Changing a helical minibinder against an IPExxxVDY family protein

The starting design was a 65-residue minibinder with two main helices, both lying against an IPExxxVDY family protein from a Flavobacteriaceae bacterium. All structures were computer models, and each binding outcome is a prediction drawn from them, with nothing measured.

Target sequence: MGQKIYHLEVEEYPVEEYWMAVHSPVEAHQIAFYINQHSSILLKRSQKDLENIRKQGPFQLFEWEDLYTDTKCLLLSNKTIEEKSSPLSKNGTLFELPERNEVSLFTEFKQTDFFIKSTENTLLTTLQNKLRKWPLISMCYRISLEKISSQSNQILE

Starting binder sequence: MSERERERERDREWEEEEARYLRRWYREALERDARSGDPELRRARREFLEGMREYFERVLGIRVR

Here is the predicted structure of the unmutated complex.
């Protein structure tokens, strides 16, 4: 059963991580719903939200997995509003309004609204093509692993 | 090895396709802005597009101009 020709090189095991950025004004559940209507996967909201590397959050996570093919797909919100309450112990609430700050899951990618990750390249290409047909998606495009891997390993541990 | 070389060539091809897509997106957005008559809308859109150009170039490594 062995191969007839061997190479002396040790074959690298490729990392099966493929990433896409999505820009859209819609909410994450609307993207998940559209994907579920137009593809063979079924994204579900995870009970575990994500934090960025600065421990800010929460960021929404939707996920799907097919255990037979060992295929996964994640939809990540890259933006959330972090609200700080006024200190109640200080008394002076009229001039201490709640602060609302937009923070990003991937801090170097502030312009991106969502990311989609898959372990299978063809699945992600299919989703990209479907999303590009939806007028509520401003644009979506693939991102090389080199540009995103440093933060993704820490965020998705 | 020839399979790995084909994979690398396919990766390069999709990267070139994405760069063309983003350049086209940016050019079309500039053209829409040039047709606008409202000075305040043009200022806001121009600032947004400059932010996107910087994002494409600095974060994605894609020159759009």

The binder sat across the target strand running from S138 to R142. On its first helix, W14, E18, Y21, L22 and W25 faced this strand, with E18 and Y21 also reaching a neighbouring target helix. On its second, F56 and L60 met the strand, while M52, Y55 and V59 lay against a target loop containing F109, Q111 and T112. Each mutant carried one change and was compared with the incumbent, the best design up to that point.

The first mutant, E18F, was far inferior by the score. The binder's E18 had formed a salt bridge with target R132 and a hydrogen bond with Q128, while resting against Y141 and R142. Phenylalanine can make neither polar interaction, which probably explains why the model found no reliable placement for this mutant.

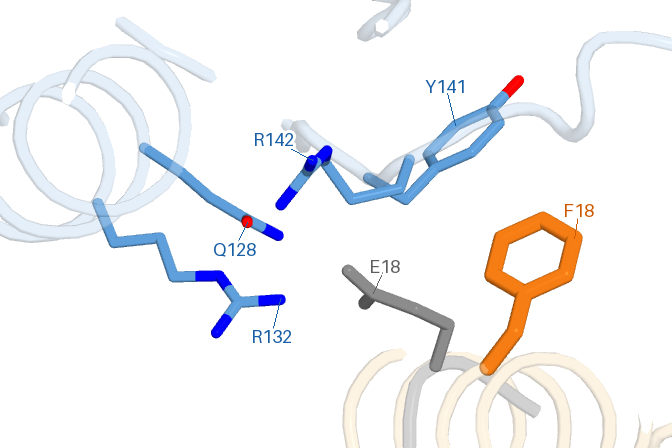
E18F beside target Q128, R132, Y141 and R142, with the old side chain in gray, the new one in orange and target residues in blue. Dashes in these pictures mark polar contacts in a single prediction; some don't hold up in repeat predictions, and the text doesn't count them.

E3R left the score essentially level. Near the start of the first helix, neither glutamate nor arginine held a lasting contact with the target, so the charge reversal had little to act on.

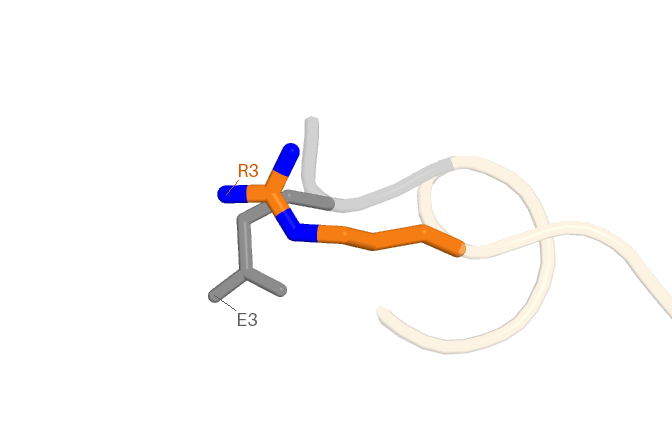
E3R, with no target residue near enough to be drawn.

Next door, R4K was expected to make no real difference to affinity. It kept the positive charge, and neither side chain engaged the target consistently.

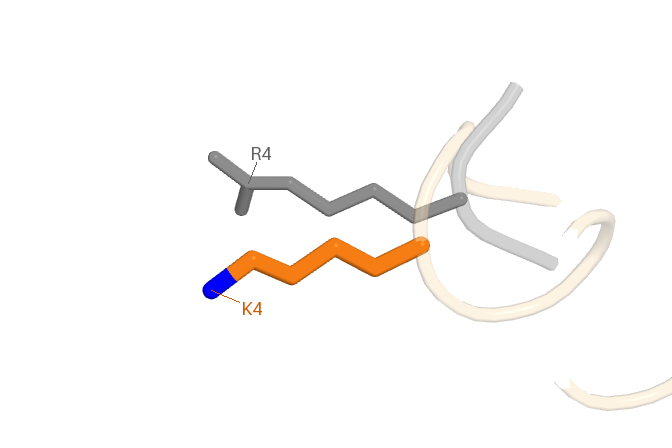
R4K, with the old binder overlaid on the new pose and no target residue close enough to show.

F56Y was expected to reduce affinity sharply. From the second helix, F56 had pressed against target M139. Tyrosine adds only a hydroxyl, yet the binding pose became uncertain. That group may have lacked room or a hydrogen-bonding partner in this nonpolar spot.

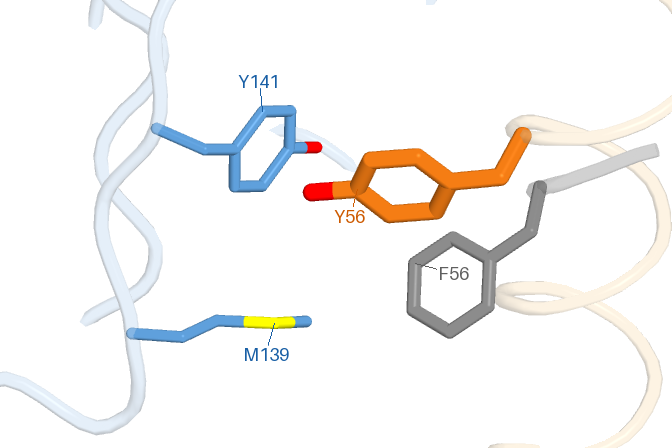
F56Y overlaid on the earlier design's pose, with target M139 and Y141.

G61D scored about the same as the incumbent. In the loop after the second helix, glycine had only grazed target K147, whereas aspartate formed a salt bridge with it. Exposed charge pairs often gain little over their interactions with water, which may be why this one brought no benefit. The change was not kept.

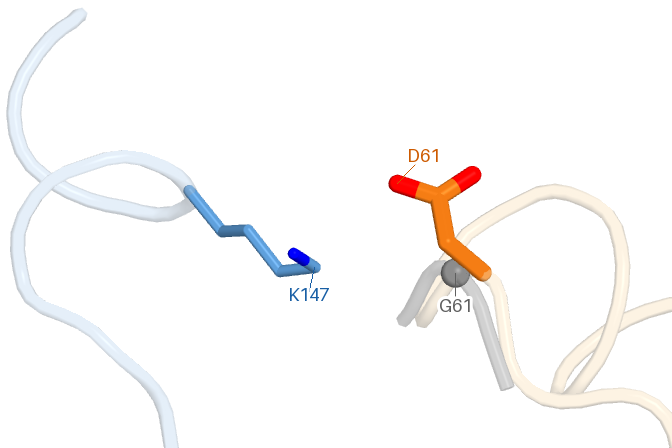
G61D and target K147.

With V59P, the score was far inferior. V59 had rested against target F109, and the mutant had no dependable pose. Proline lacks the backbone NH that a helix needs for hydrogen bonding, so it may have distorted the end of the second helix and disturbed this contact.

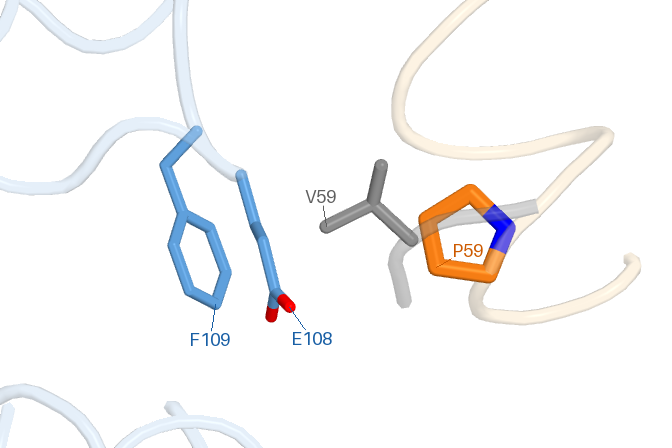
V59P near target E108 and F109.

E18Q was expected to reduce affinity, though less severely than E18F. Again the model could not place the binder with confidence. Glutamine keeps glutamate's size and can hydrogen-bond, but cannot form a salt bridge with target R132. Together, the two mutants suggested that the negative charge mattered, and that a similar polar shape only partly made up for it.

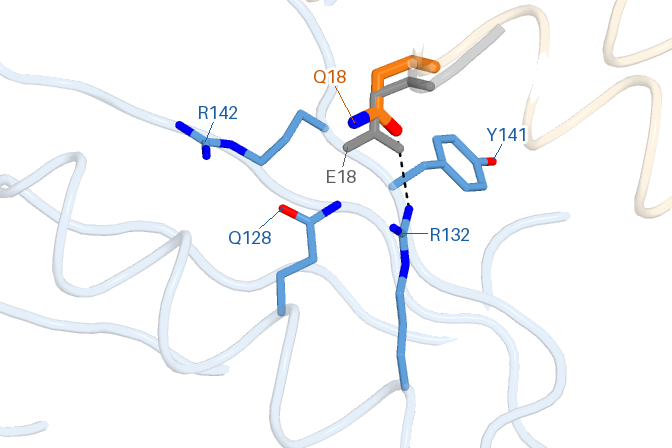
E18Q among target Q128, R132, Y141 and R142.

V59E proved far inferior by the score. It put a charge where valine had met the ring of target F109, and no trustworthy pose emerged. Glutamate is comfortable in a helix, so this result and V59P together pointed to a need for both nonpolar contact and a regular backbone here.

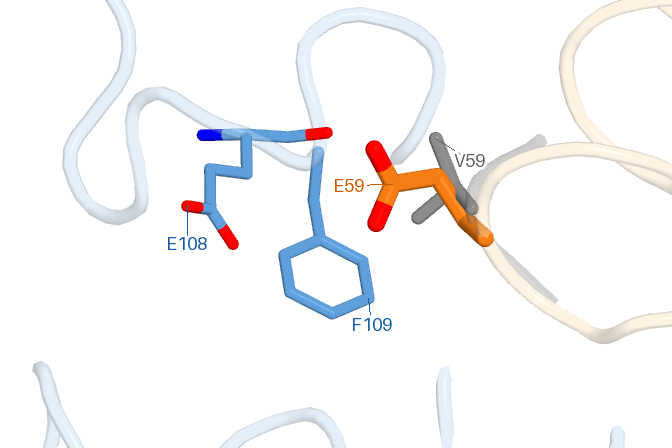
V59E overlaid on the earlier design's pose, with target E108 and F109.

For L22A, the prediction was reduced affinity. L22, on the first helix, had leaned on target Y141, and with alanine the binder's placement was unclear. A lone methyl group was probably too short to cover the ring. The starting design remained the incumbent.

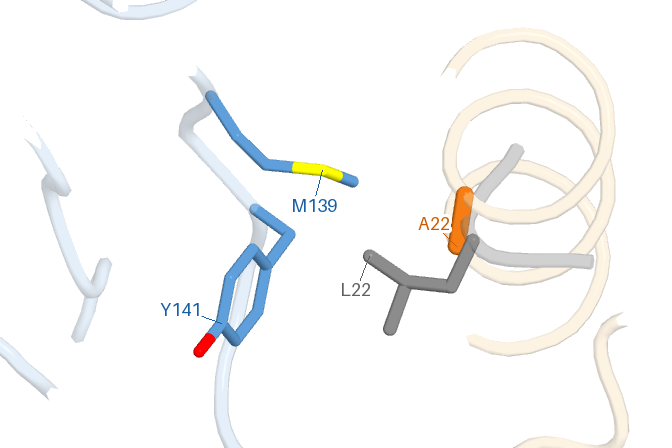
L22A near target M139 and Y141.

E7R was expected to enhance affinity. The glutamate, early in the first helix, had made no persistent contact. Arginine hydrogen-bonded to the backbone of target V15 and E17 and lay against target Y18 and L145, while the binder's E15 gained a hydrogen bond to target S144. Arginine's long stem can cover nonpolar surface as its tip donates hydrogen bonds to backbone carbonyls, and its charge plausibly suited this acidic stretch of the target. This mutant became the incumbent.

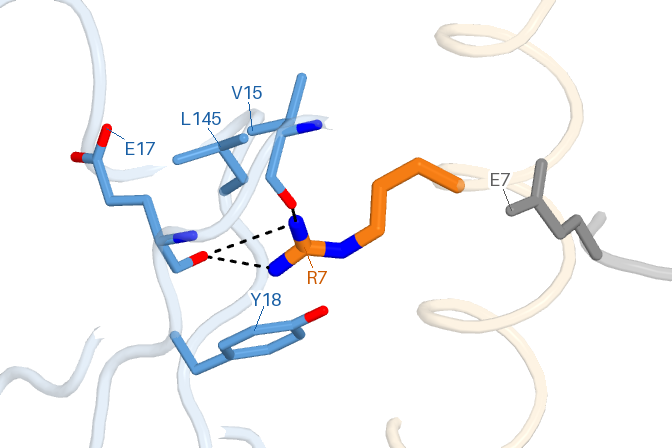
E7R with target V15, E17, Y18 and L145, the old binder overlaid on the new pose.

W14M, made on that background, was far superior by the score. Tryptophan had lain against target R142; methionine kept that contact and also reached S144. The slimmer, flexible side chain may have let the first helix settle more closely, although so modest a difference in contacts does not fully explain the gain. The new incumbent carried both E7R and W14M.

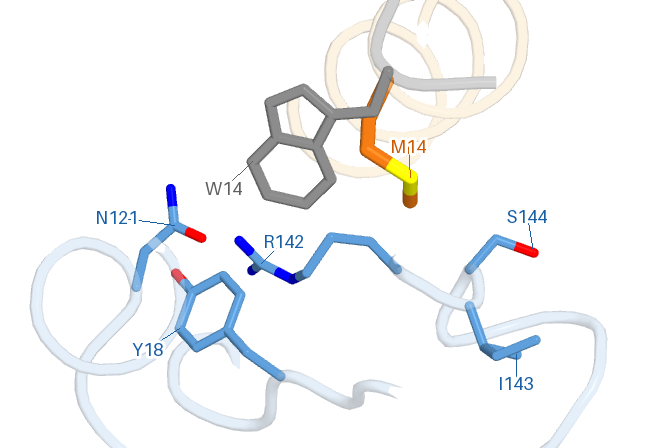
W14M with target Y18, N121, R142, I143 and S144.

Y55L was inferior by the score. In the incumbent, Y55 on the second helix touched target H23, F109 and Q111 and hydrogen-bonded to T112 and Y141. Leucine retained only the Q111 contact. The binder's M52 moved from Q111 to H23, its Y21 left Y141, and its D11 lost a hydrogen bond to the backbone of target L145. Tyrosine's ring and hydroxyl probably both helped seat the binder, though this change removed them together.

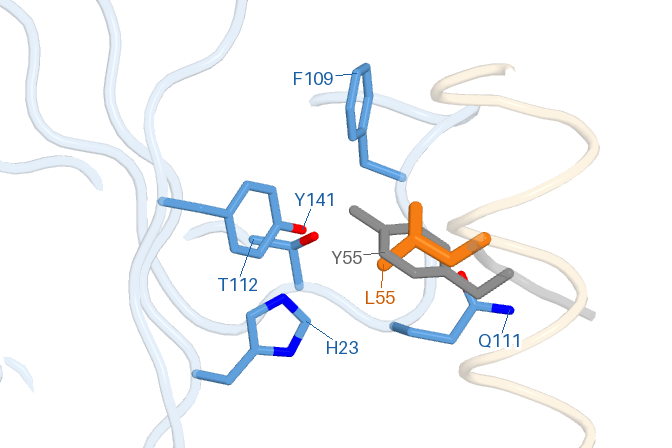
Y55L with target H23, F109, Q111, T112 and Y141.

E3R, tried again on the current incumbent, left predicted affinity about where it was. This time arginine lay against target Y13 and P14, where glutamate had no stable contact. That peripheral touch apparently added little, and the change was dropped.

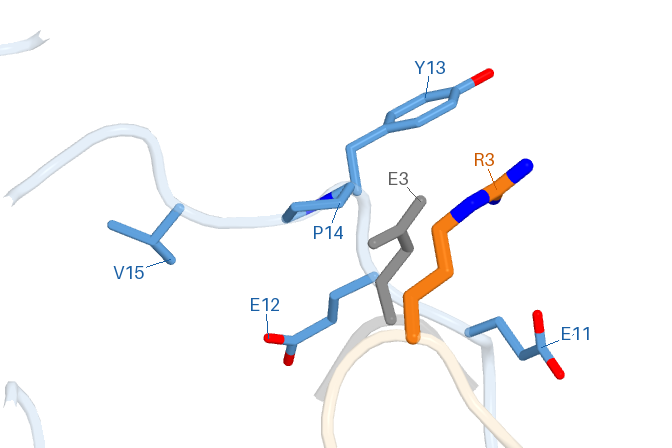
E3R beside the target stretch from E11 to V15.

E16R gave a comparable score to the incumbent. This position on the binder's first helix stayed free of the target with either charge.

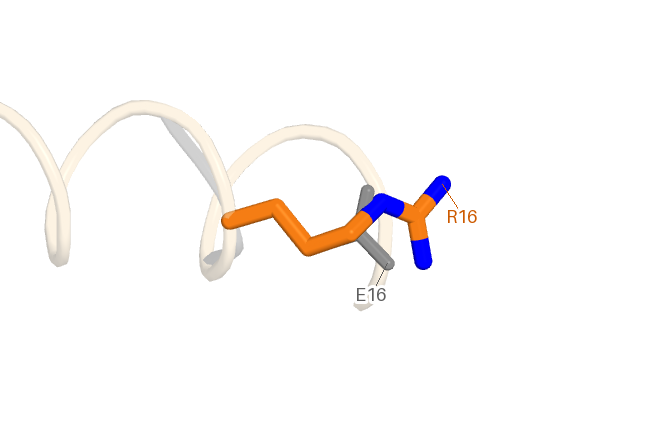
E16R, with no target residue within drawing range.

No appreciable shift in affinity was expected from G37E. Neither residue in this binder loop made a sustained contact. Far away, the binder's E3 came to touch target P14, without evident benefit.

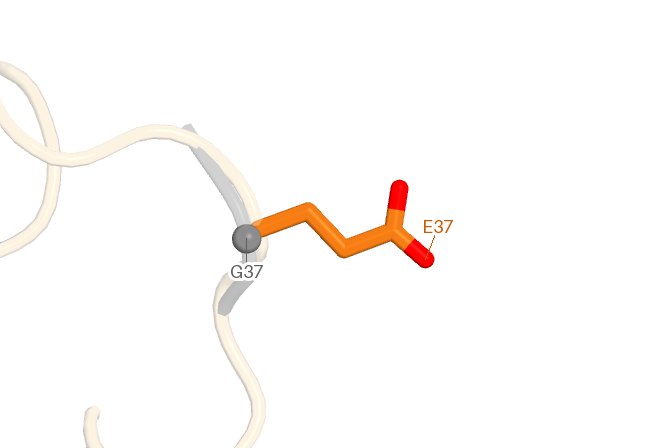
G37E, with no target residue close enough to appear.

Y21W was expected to reduce affinity. Y21, on the first helix, had fitted against target R132, M139 and Y141. Tryptophan kept R132 and M139 but lost Y141; the binder's M52 also lost target Q111, while its E3 picked up P14. The larger ring may have fitted poorly and nudged the neighbouring helix.

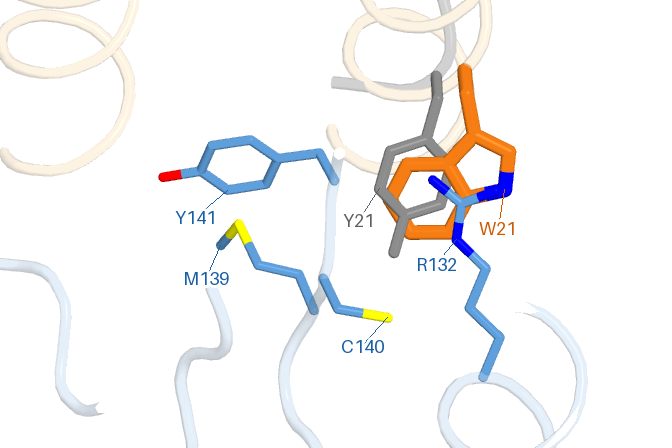
Y21W with target R132, M139, C140 and Y141.

The reversion R7E was far inferior by the score. Arginine's hydrogen bond to the target E17 backbone and its contacts with target Y18 and L145 gave way to a contact with P14 alone. The binder's D11 also lost its bond to the L145 backbone. Arginine thus still appeared important with M14 present.

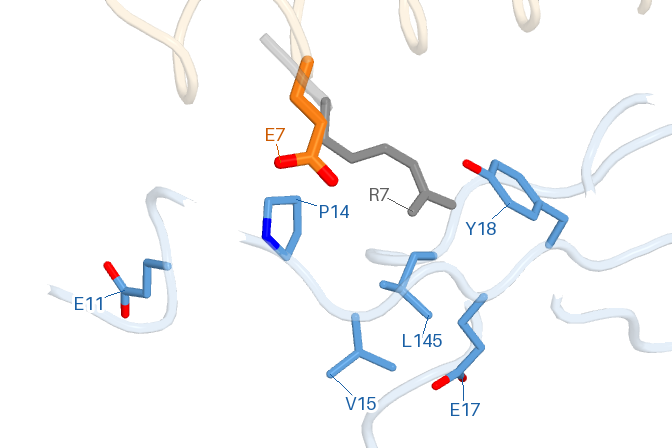
R7E with target E11, P14, V15, E17, Y18 and L145.

R7H was also expected to reduce affinity, by a smaller margin. Histidine only brushed target Y18 and kept none of arginine's other contacts. Being shorter and mostly neutral, it probably lacked the necessary reach while avoiding the repulsion glutamate might meet here.

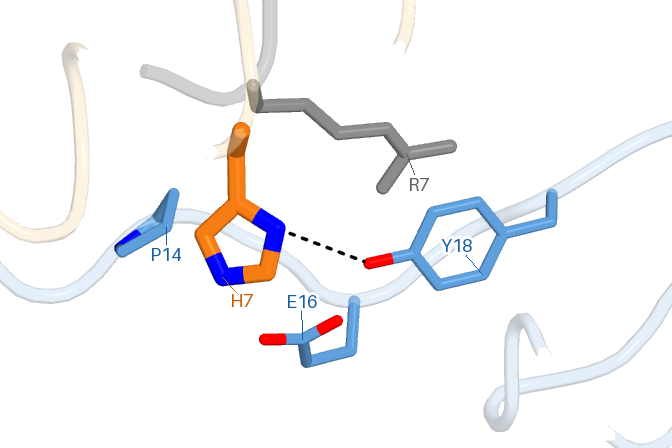
R7H with target P14, E16 and Y18, the old binder overlaid on the new pose.

L60K was expected to reduce affinity greatly. Like leucine, lysine lay against target Y141 from the end of the second helix, and it added a hydrogen bond to the R142 backbone. However, the binder shifted, and its R7 lost hold of target E17, Y18 and L145. Accommodating the charged tip may have cost more at the far end of the interface than it gained locally.

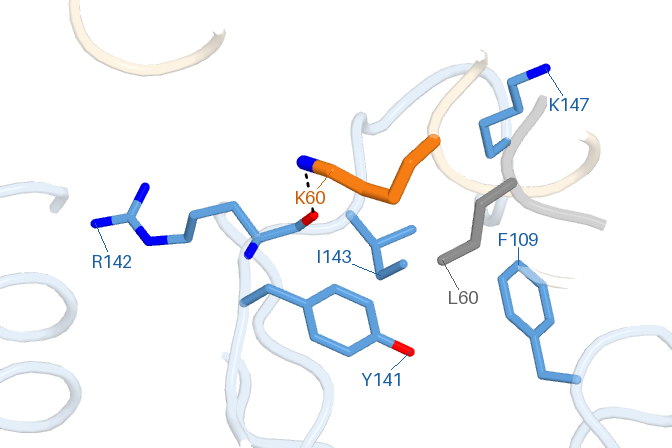
L60K with target F109, Y141, R142, I143 and K147.

The best design overall was the incumbent carrying E7R and W14M. It was far superior to the starting design by the score, and its interface was modelled with confidence.

Final binder sequence: MSERERRRERDREMEEEEARYLRRWYREALERDARSGDPELRRARREFLEGMREYFERVLGIRVR

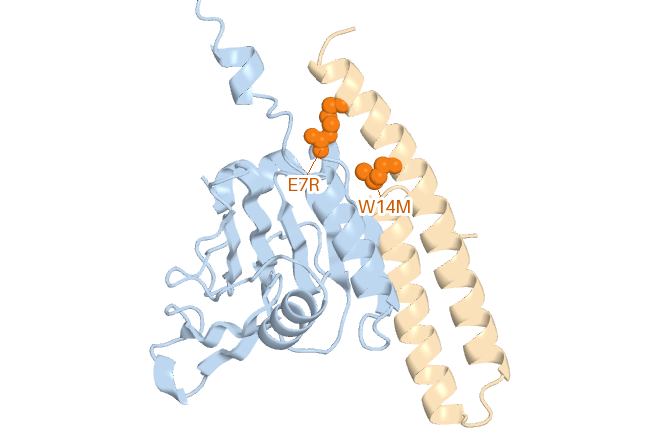
The final complex, with the target in pale blue, the binder in pale orange and the side chains that differ from the start as orange spheres.

For this target, the predictions favor a binder that covers M139 and Y141 with closely fitting hydrophobic and aromatic side chains: tyrosine at 21, leucine at 22 and 60, and phenylalanine at 56. Against the target's F109 loop, they favor valine at 59 and a tyrosine at 55 that can hydrogen-bond to T112 and Y141. Along the first helix, they favor glutamate at 18 to pair with target R132, methionine over tryptophan at 14 beside R142 and S144, and arginine at 7 to reach the target's E17 backbone, Y18 and L145. The binder's D11, E15, W25 and M52 also contacted the target in the final model, but were never varied.

The predictions argue against removing the charge at 18, placing glutamate or histidine at 7, enlarging 21 or 56, shrinking 22 or 55, putting charges at 59 or 60, and introducing proline at 59. The changes tried at binder positions 3, 4, 16, 37 and 61 made little predicted difference, even when they added a contact.